Interviewer: What surface does the binder cover on the chemotaxis protein CheW from Desulfatirhabdium butyrativorans?

The target sequence is MDVLTFQVGGEWYGLDAGIVHRVVEEYAVYPVPMMPMFYKGLLFYRGDLYDVIDLGVLLGSKPATGSRLMLFRWRHHAMAFLADVIGSIRLLEDRSKDRIVLETGEIVRILPMERWIERILNNGHGSGEIQADLPAGIG

The 75-residue starting minibinder is MSFEELLEKLPESLKMYPDFAAIILEAAKKNVEELEEEEEEFEEDEEEGEFSEEYYERVQDKIYRLMLYAYEQSQ

Predicted starting complex, target first:
Amino acid sequence: MDVLTFQVGGEWYGLDAGIVHRVVEEYAVYPVPMMPMFYKGLLFYRGDLYDVIDLGVLLGSKPATGSRLMLFRWRHHAMAFLADVIGSIRLLEDRSKDRIVLETGEIVRILPMERWIERILNNGHGSGEIQADLPAGIG
Amino acid sequence: MSFEELLEKLPESLKMYPDFAAIILEAAKKNVEELEEEEEEFEEDEEEGEFSEEYYERVQDKIYRLMLYAYEQSQ
């Protein structure tokens, strides 16, 4: 799997580079009333409507300070993640791993898209046990 | 719950949502107009029926889901 690395809130993350179809730096975001702080709003881009997400806030780090957006589609979801820094693409041969160690010693955290999308759709419903749901193993 | 039923049940704290919906739908129209201009330059014929109808349905569904979330949080 090719992993697109990026930094937000001082932390490195990675997502499947194969689902990212655009990185944009100039855009207009429409704020949505009564949404969690990580939900920055809606973006229209080439006939699609994207949810704009600040992973720094969602994951309990620091808010994004950069303006770059990684636009992606995963299943029926169109979303954009804010990034302070867009890194390089790295090969992850072992898909069971949840991290990559950079030459600098910094750790890139790779989360399954199901888990990231689930947290976003639950709007950070962190007071309950819902986010602790792990998929039942096959067996 | 239908979109119309949700609009009727909105509490006072969420009465800004119809105005927000109007803003988003207007922005959606502008986005399509910009694409139609690009398609005229790039391609002479387009499938304007499918693109416009399905697009607006997706926009309305997104507004509905956001409004429903806000309503549920207000309960």

Designer: Its second and third helices lie across a largely hydrophobic patch, formed by the target's loop from Y30 to Y39 and its strand residues L42, F44 and L49. Charged R46, D48 and D51 line the edge. All structures and outcomes here are computed predictions, with no experimental confirmation.

Interviewer: The first trial is L66I in the binder. What happens?

Designer: Predicted affinity decreases. From helix 3, L66 nestles among the target's V32, M35, Y39 and L42. Isoleucine keeps only V32 and L42. It is just as hydrophobic but branches nearer the backbone, so shape probably matters here.

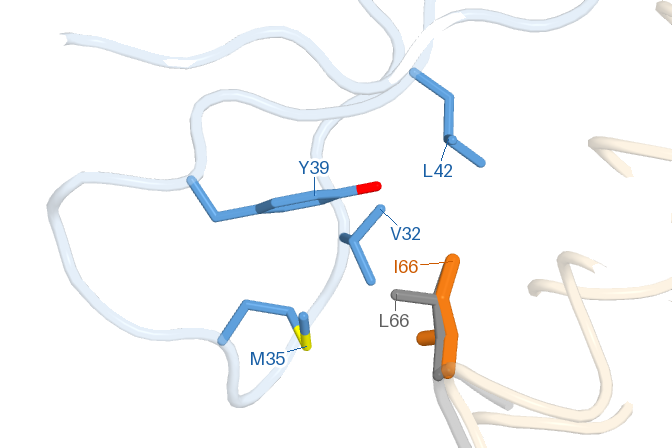
L66I with target V32, M35, Y39 and L42; the old side chain is gray, the new one orange and the target's residues blue. Here and below, any dashes link polar atoms that lie close in one sampled model; the text goes by what most predictions agree on, which may be fewer bonds.

Interviewer: And L66Q?

Designer: The modelled interaction gets much weaker, and no reliable pose emerges. Glutamine brings a polar amide to leucine's hydrophobic site, where shedding water would likely cost more than it returns.

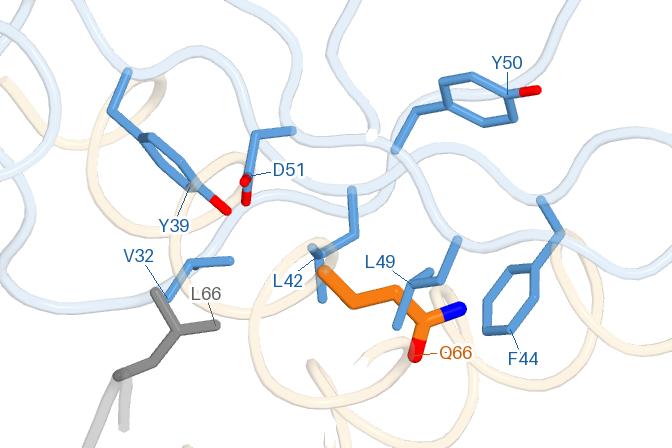
L66Q laid onto the earlier pose, near target V32, Y39 and L42.

Interviewer: What about Y55W+K62P?

Designer: Predicted affinity decreases sharply, leaving the binder's placement uncertain. Y55 normally rests on the target's F44 and G47, while K62 lies along L42 and L49 and forms a salt bridge with D51. Proline removes that charge and may disrupt helix 3, but the bulkier tryptophan could also contribute.

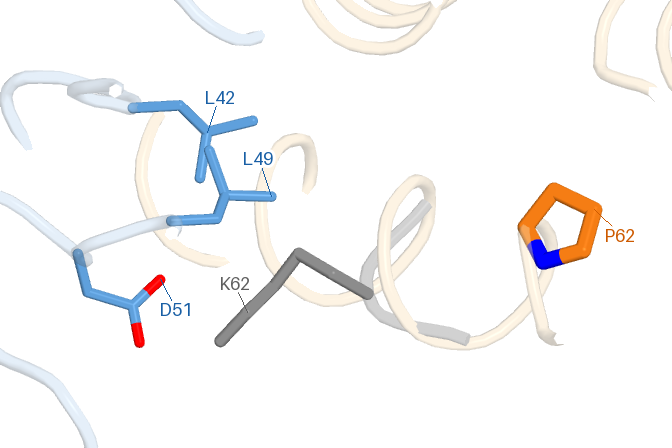
K62P laid onto the earlier pose, with target L42, L49 and D51.

Interviewer: How does K62W fare?

Designer: The modelled interaction gets weaker. The binder adopts a different pose, with W62 against the target's Y30, V32 and P33 and hydrogen bonded to Y30 and the P31 backbone. These contacts apparently cannot replace lysine's combination of a hydrocarbon stem on the target's leucines and a charged tip at D51.

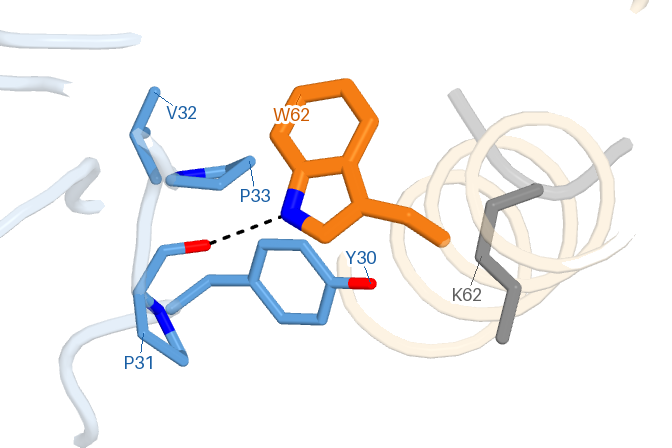
W62 with target Y30, P31, V32 and P33, the old binder laid onto the new pose.

Interviewer: What does Y55D do?

Designer: It brings a large decrease in predicted affinity. Tyrosine covers the target's F44 and G47, whereas aspartate makes no lasting contact. Losing the ring is a plausible cause, and a negative charge near the target's D48 may add to it.

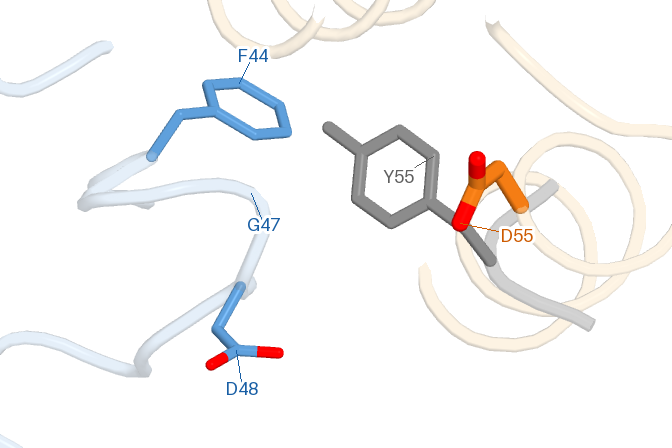
Y55D with target F44, G47 and D48.

Interviewer: And R58K?

Designer: Predicted affinity increases, making this the best design so far. R58 in helix 3 forms a salt bridge with the target's D48, yet lysine only grazes that residue, and the binder's Y69 loses contact with the target's N123. The positive charge is retained, but the contacts do not explain the gain.

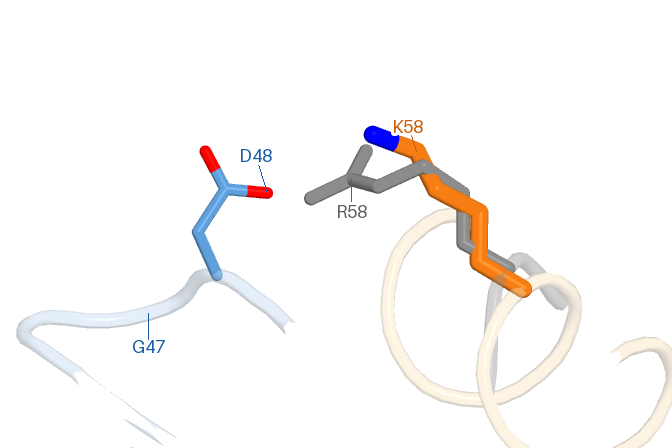
R58K with target G47 and D48.

Interviewer: With K58 carried forward, what comes of A27H+Y69M?

Designer: A much weaker modelled interaction, in a shifted pose. H27 in helix 2 still meets the target's Y30 and F44. Y69 in helix 3 contacts the target's M35, P36 and G124, hydrogen bonding to the G124 backbone; methionine keeps M35 but trades the rest for N123. The binder's K58 gains a salt bridge to D48 and its Q73 reaches P36, to no avail. Crowding at 27 or the lost ring at 69 could be responsible.

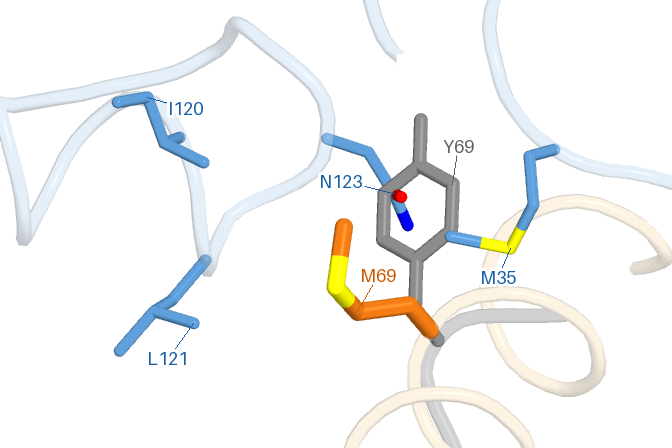
Y69M with target M35 and N123, the old binder laid onto the new pose.

Interviewer: What about the binder replacement L35V?

Designer: Predicted affinity decreases steeply. Both leucine and valine lean on the target's R46 from helix 2, so the contacts offer little explanation. Valine is shorter and less suited to helices, which may matter in this setting.

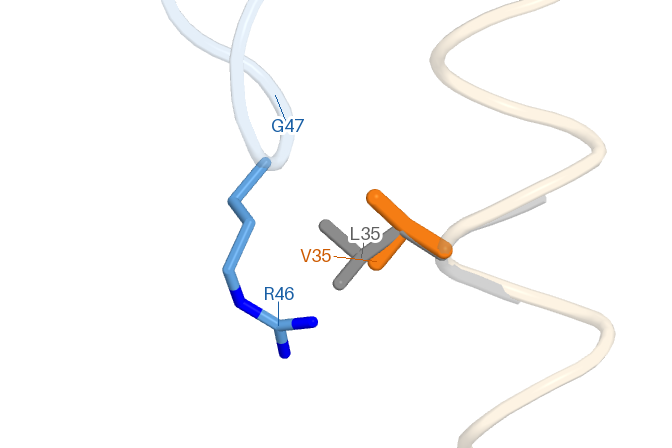
L35V with target R46 and G47.

Interviewer: How does L66Y turn out?

Designer: The modelled interaction gets weaker. Tyrosine keeps all of leucine's partners, adds the target's G137 and hydrogen bonds to Y39. Elsewhere, the binder's F51 gains the target's G47, while its Y69 loses P36. The larger ring may disturb neighbouring packing, so extra contacts need not mean a better fit.

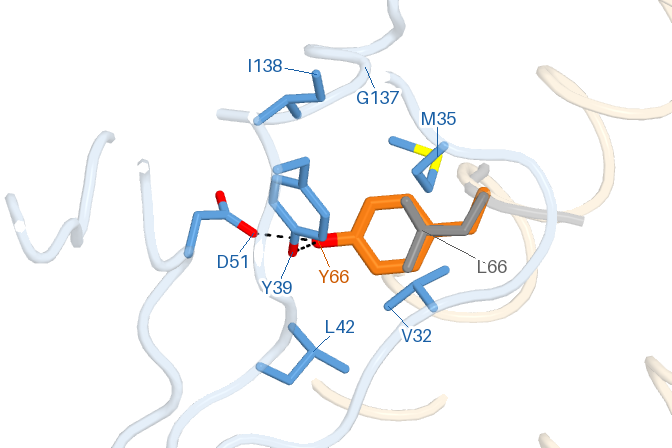
L66Y with target V32, M35, Y39, L42 and G137.

Interviewer: And M16K+N31D?

Designer: Predicted affinity decreases greatly. Both sit in helix 2. M16 rests on the target's P33, which lysine fails to hold. D31 preserves asparagine's contact with F44 and hydrogen bond to the G47 backbone, while the binder's L66 loses Y39. Either new charge might be unwelcome beside these nonpolar side chains.

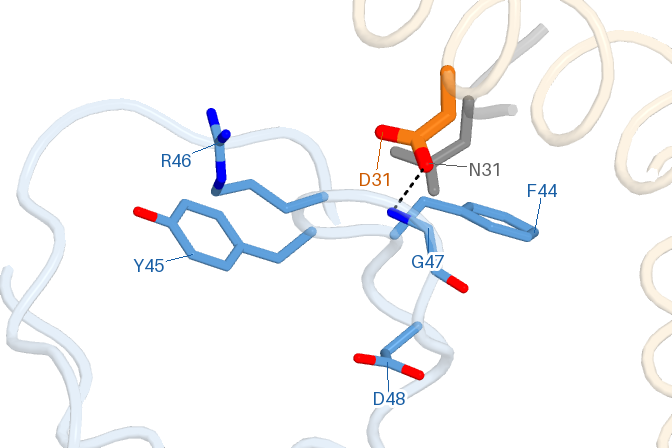
N31D with target F44, R46, G47 and D48.

Interviewer: What follows from A28L+E38K?

Designer: The modelled interaction gets far weaker, with no dependable pose. In helix 2, A28 sits against the target's F44, and E38 forms a salt bridge with R46. Leucine may crowd the ring and lysine may repel the arginine, but this trial cannot separate those effects.

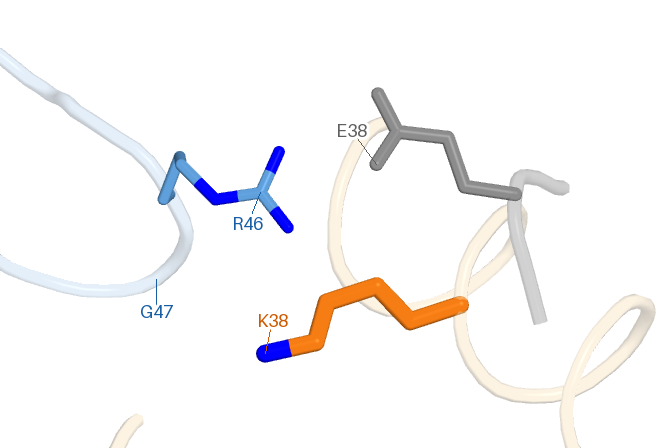
E38K laid onto the earlier pose, with target R46 and G47.

Interviewer: What about Y55I+A70F?

Designer: There is a large decrease in predicted affinity, and the binder has no convincing placement. Beforehand, Y55 touches the target's G47, and A70 in helix 3 touches M34. Isoleucine lacks tyrosine's flat face, and phenylalanine needs far more room than alanine; either could spoil the fit.

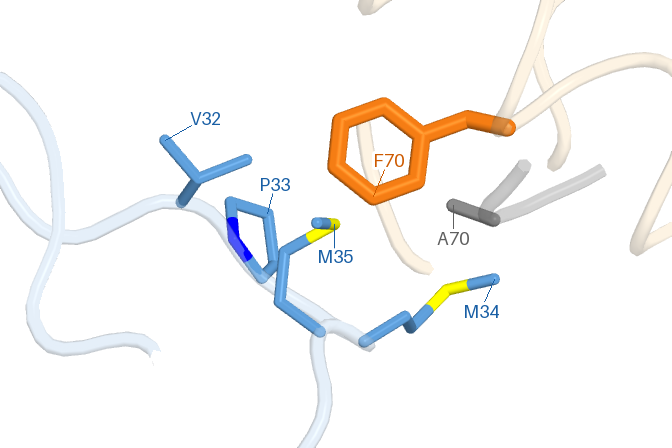
A70F with target V32, P33, M34 and M35.

Interviewer: And L66N?

Designer: The modelled interaction gets much weaker, again without a trustworthy pose. Asparagine is close to leucine in shape but polar. Together with glutamine's result, this suggests that the target's V32, M35, Y39 and L42 prefer a hydrocarbon partner.

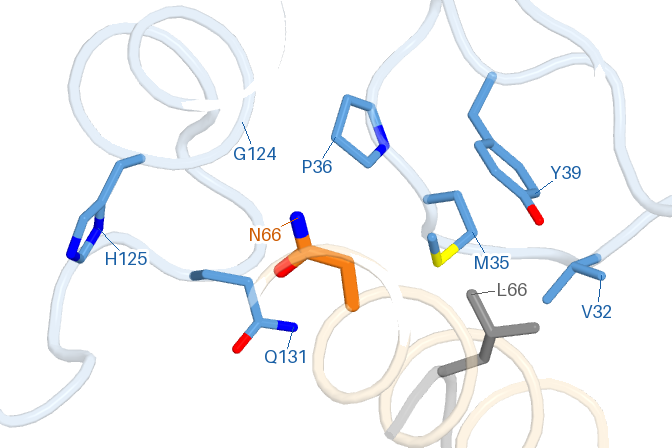
L66N with target V32, M35, P36 and Y39.

Interviewer: How does the binder respond to F42L+L66F?

Designer: Predicted affinity decreases sharply, and its position becomes uncertain. Its F42 in helix 2 has no consistent target contact, though it could support the fold. Phenylalanine at 66 may suit leucine's hydrophobic site poorly, as tyrosine seems to, but neither replacement is tested alone.

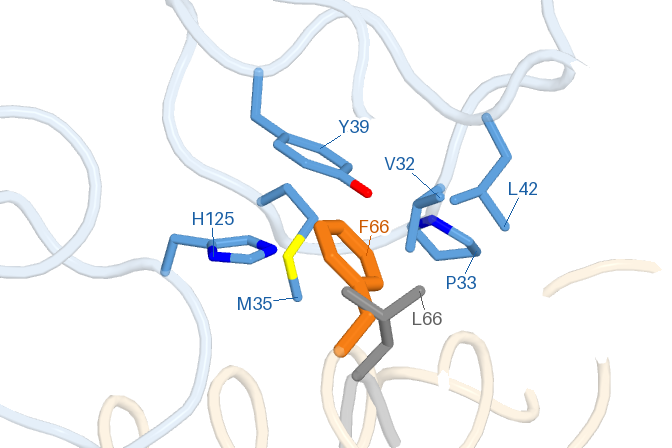
L66F laid onto the earlier pose, with target V32, M35, Y39 and L42.

Interviewer: What happens with N31H+L35V?

Designer: The modelled interaction gets stronger, and this becomes the best design so far. H31 keeps asparagine's contact with the target's F44 and hydrogen bond to the G47 backbone, adding contact with Y45 and a hydrogen bond to the R46 backbone. V35 only brushes R46 and G47, where leucine rests on R46. Since L35V alone does badly, histidine makes the difference here, probably because its ring can both pack and hydrogen bond. Whether it needs valine alongside is untested.

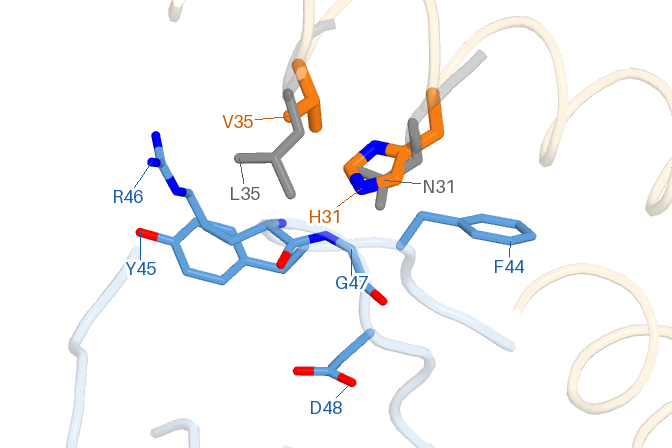
N31H+L35V with target F44, Y45, R46 and G47.

Interviewer: Building on H31, V35 and K58, what does Y17R+Y55L do?

Designer: Predicted affinity decreases by a wide margin. Y17 in helix 2 lies on the target's P33 and hydrogen bonds to its backbone; arginine touches P33 and M34 without that bond. L55 keeps the target's F44 but exchanges G47 for D48. The binder's V59 gains F44, while its M16 loses P33. Losing either aromatic ring could account for the result.

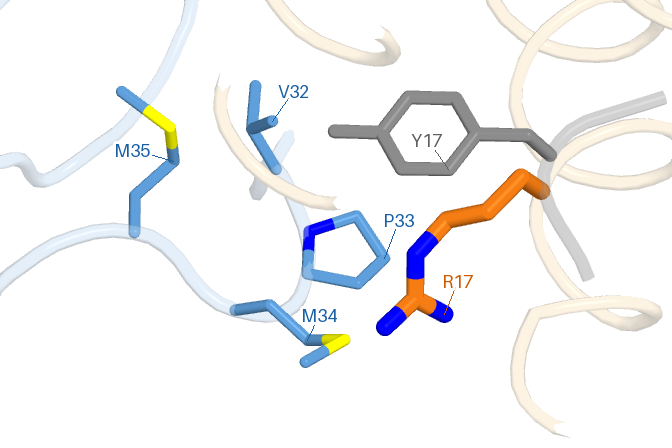
Y17R with target V32, P33, M34 and M35.

Interviewer: And A27K+K58L?

Designer: The modelled interaction gets far weaker, and the pose shifts. A27 fits against the target's Y30 and F44, but lysine keeps only Y30. K58, which forms a salt bridge with D48 in the best design so far, becomes a leucine that scarcely reaches L49. Added bulk at 27 and lost charge at 58 are both plausible causes.

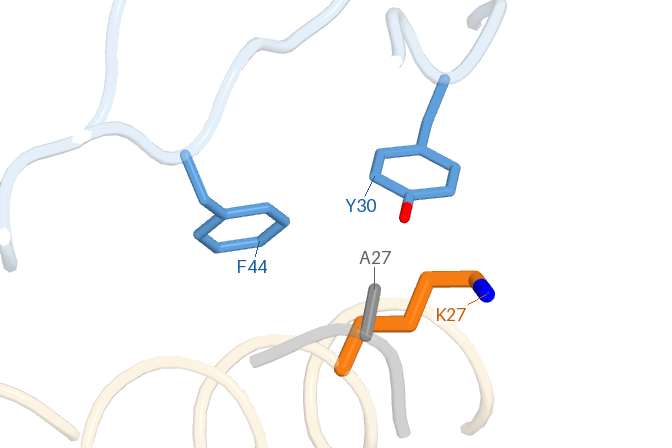
A27K with target Y30 and F44.

Interviewer: Which design is best overall?

Designer: The one carrying N31H+L35V+R58K. Its predicted affinity is far higher than the starting design's, and its interface is modelled with confidence.

Its sequence is MSFEELLEKLPESLKMYPDFAAIILEAAKKHVEEVEEEEEEFEEDEEEGEFSEEYYEKVQDKIYRLMLYAYEQSQ

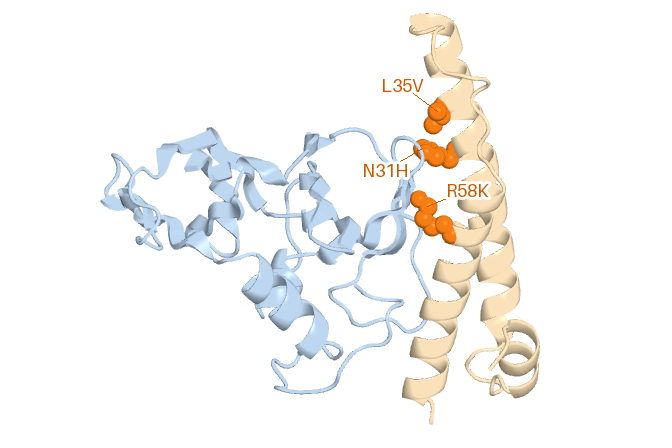
The whole final complex, with the target pale blue, the binder pale orange and the side chains that differ from the start as orange spheres.

Interviewer: What does this target want from a binder?

Designer: The predictions favor leucine at binder position 66, among the target's V32, M35, Y39 and L42, and tyrosine at 55, over F44 and G47. They favor histidine at 31, tested alongside V35, to engage the target's turn from F44 to G47. Lysines at 58 and 62 complement the target's D48 and D51.

Less certainly, because the evidence comes from paired replacements, they favor alanines at 27, 28 and 70, glutamate at 38, and M16, Y17 and Y69 along the target's loop from P33 to P36. They argue against polar, aromatic or differently branched residues at 66, aspartate at 55, tryptophan or proline at 62, and valine at 35 without histidine at 31.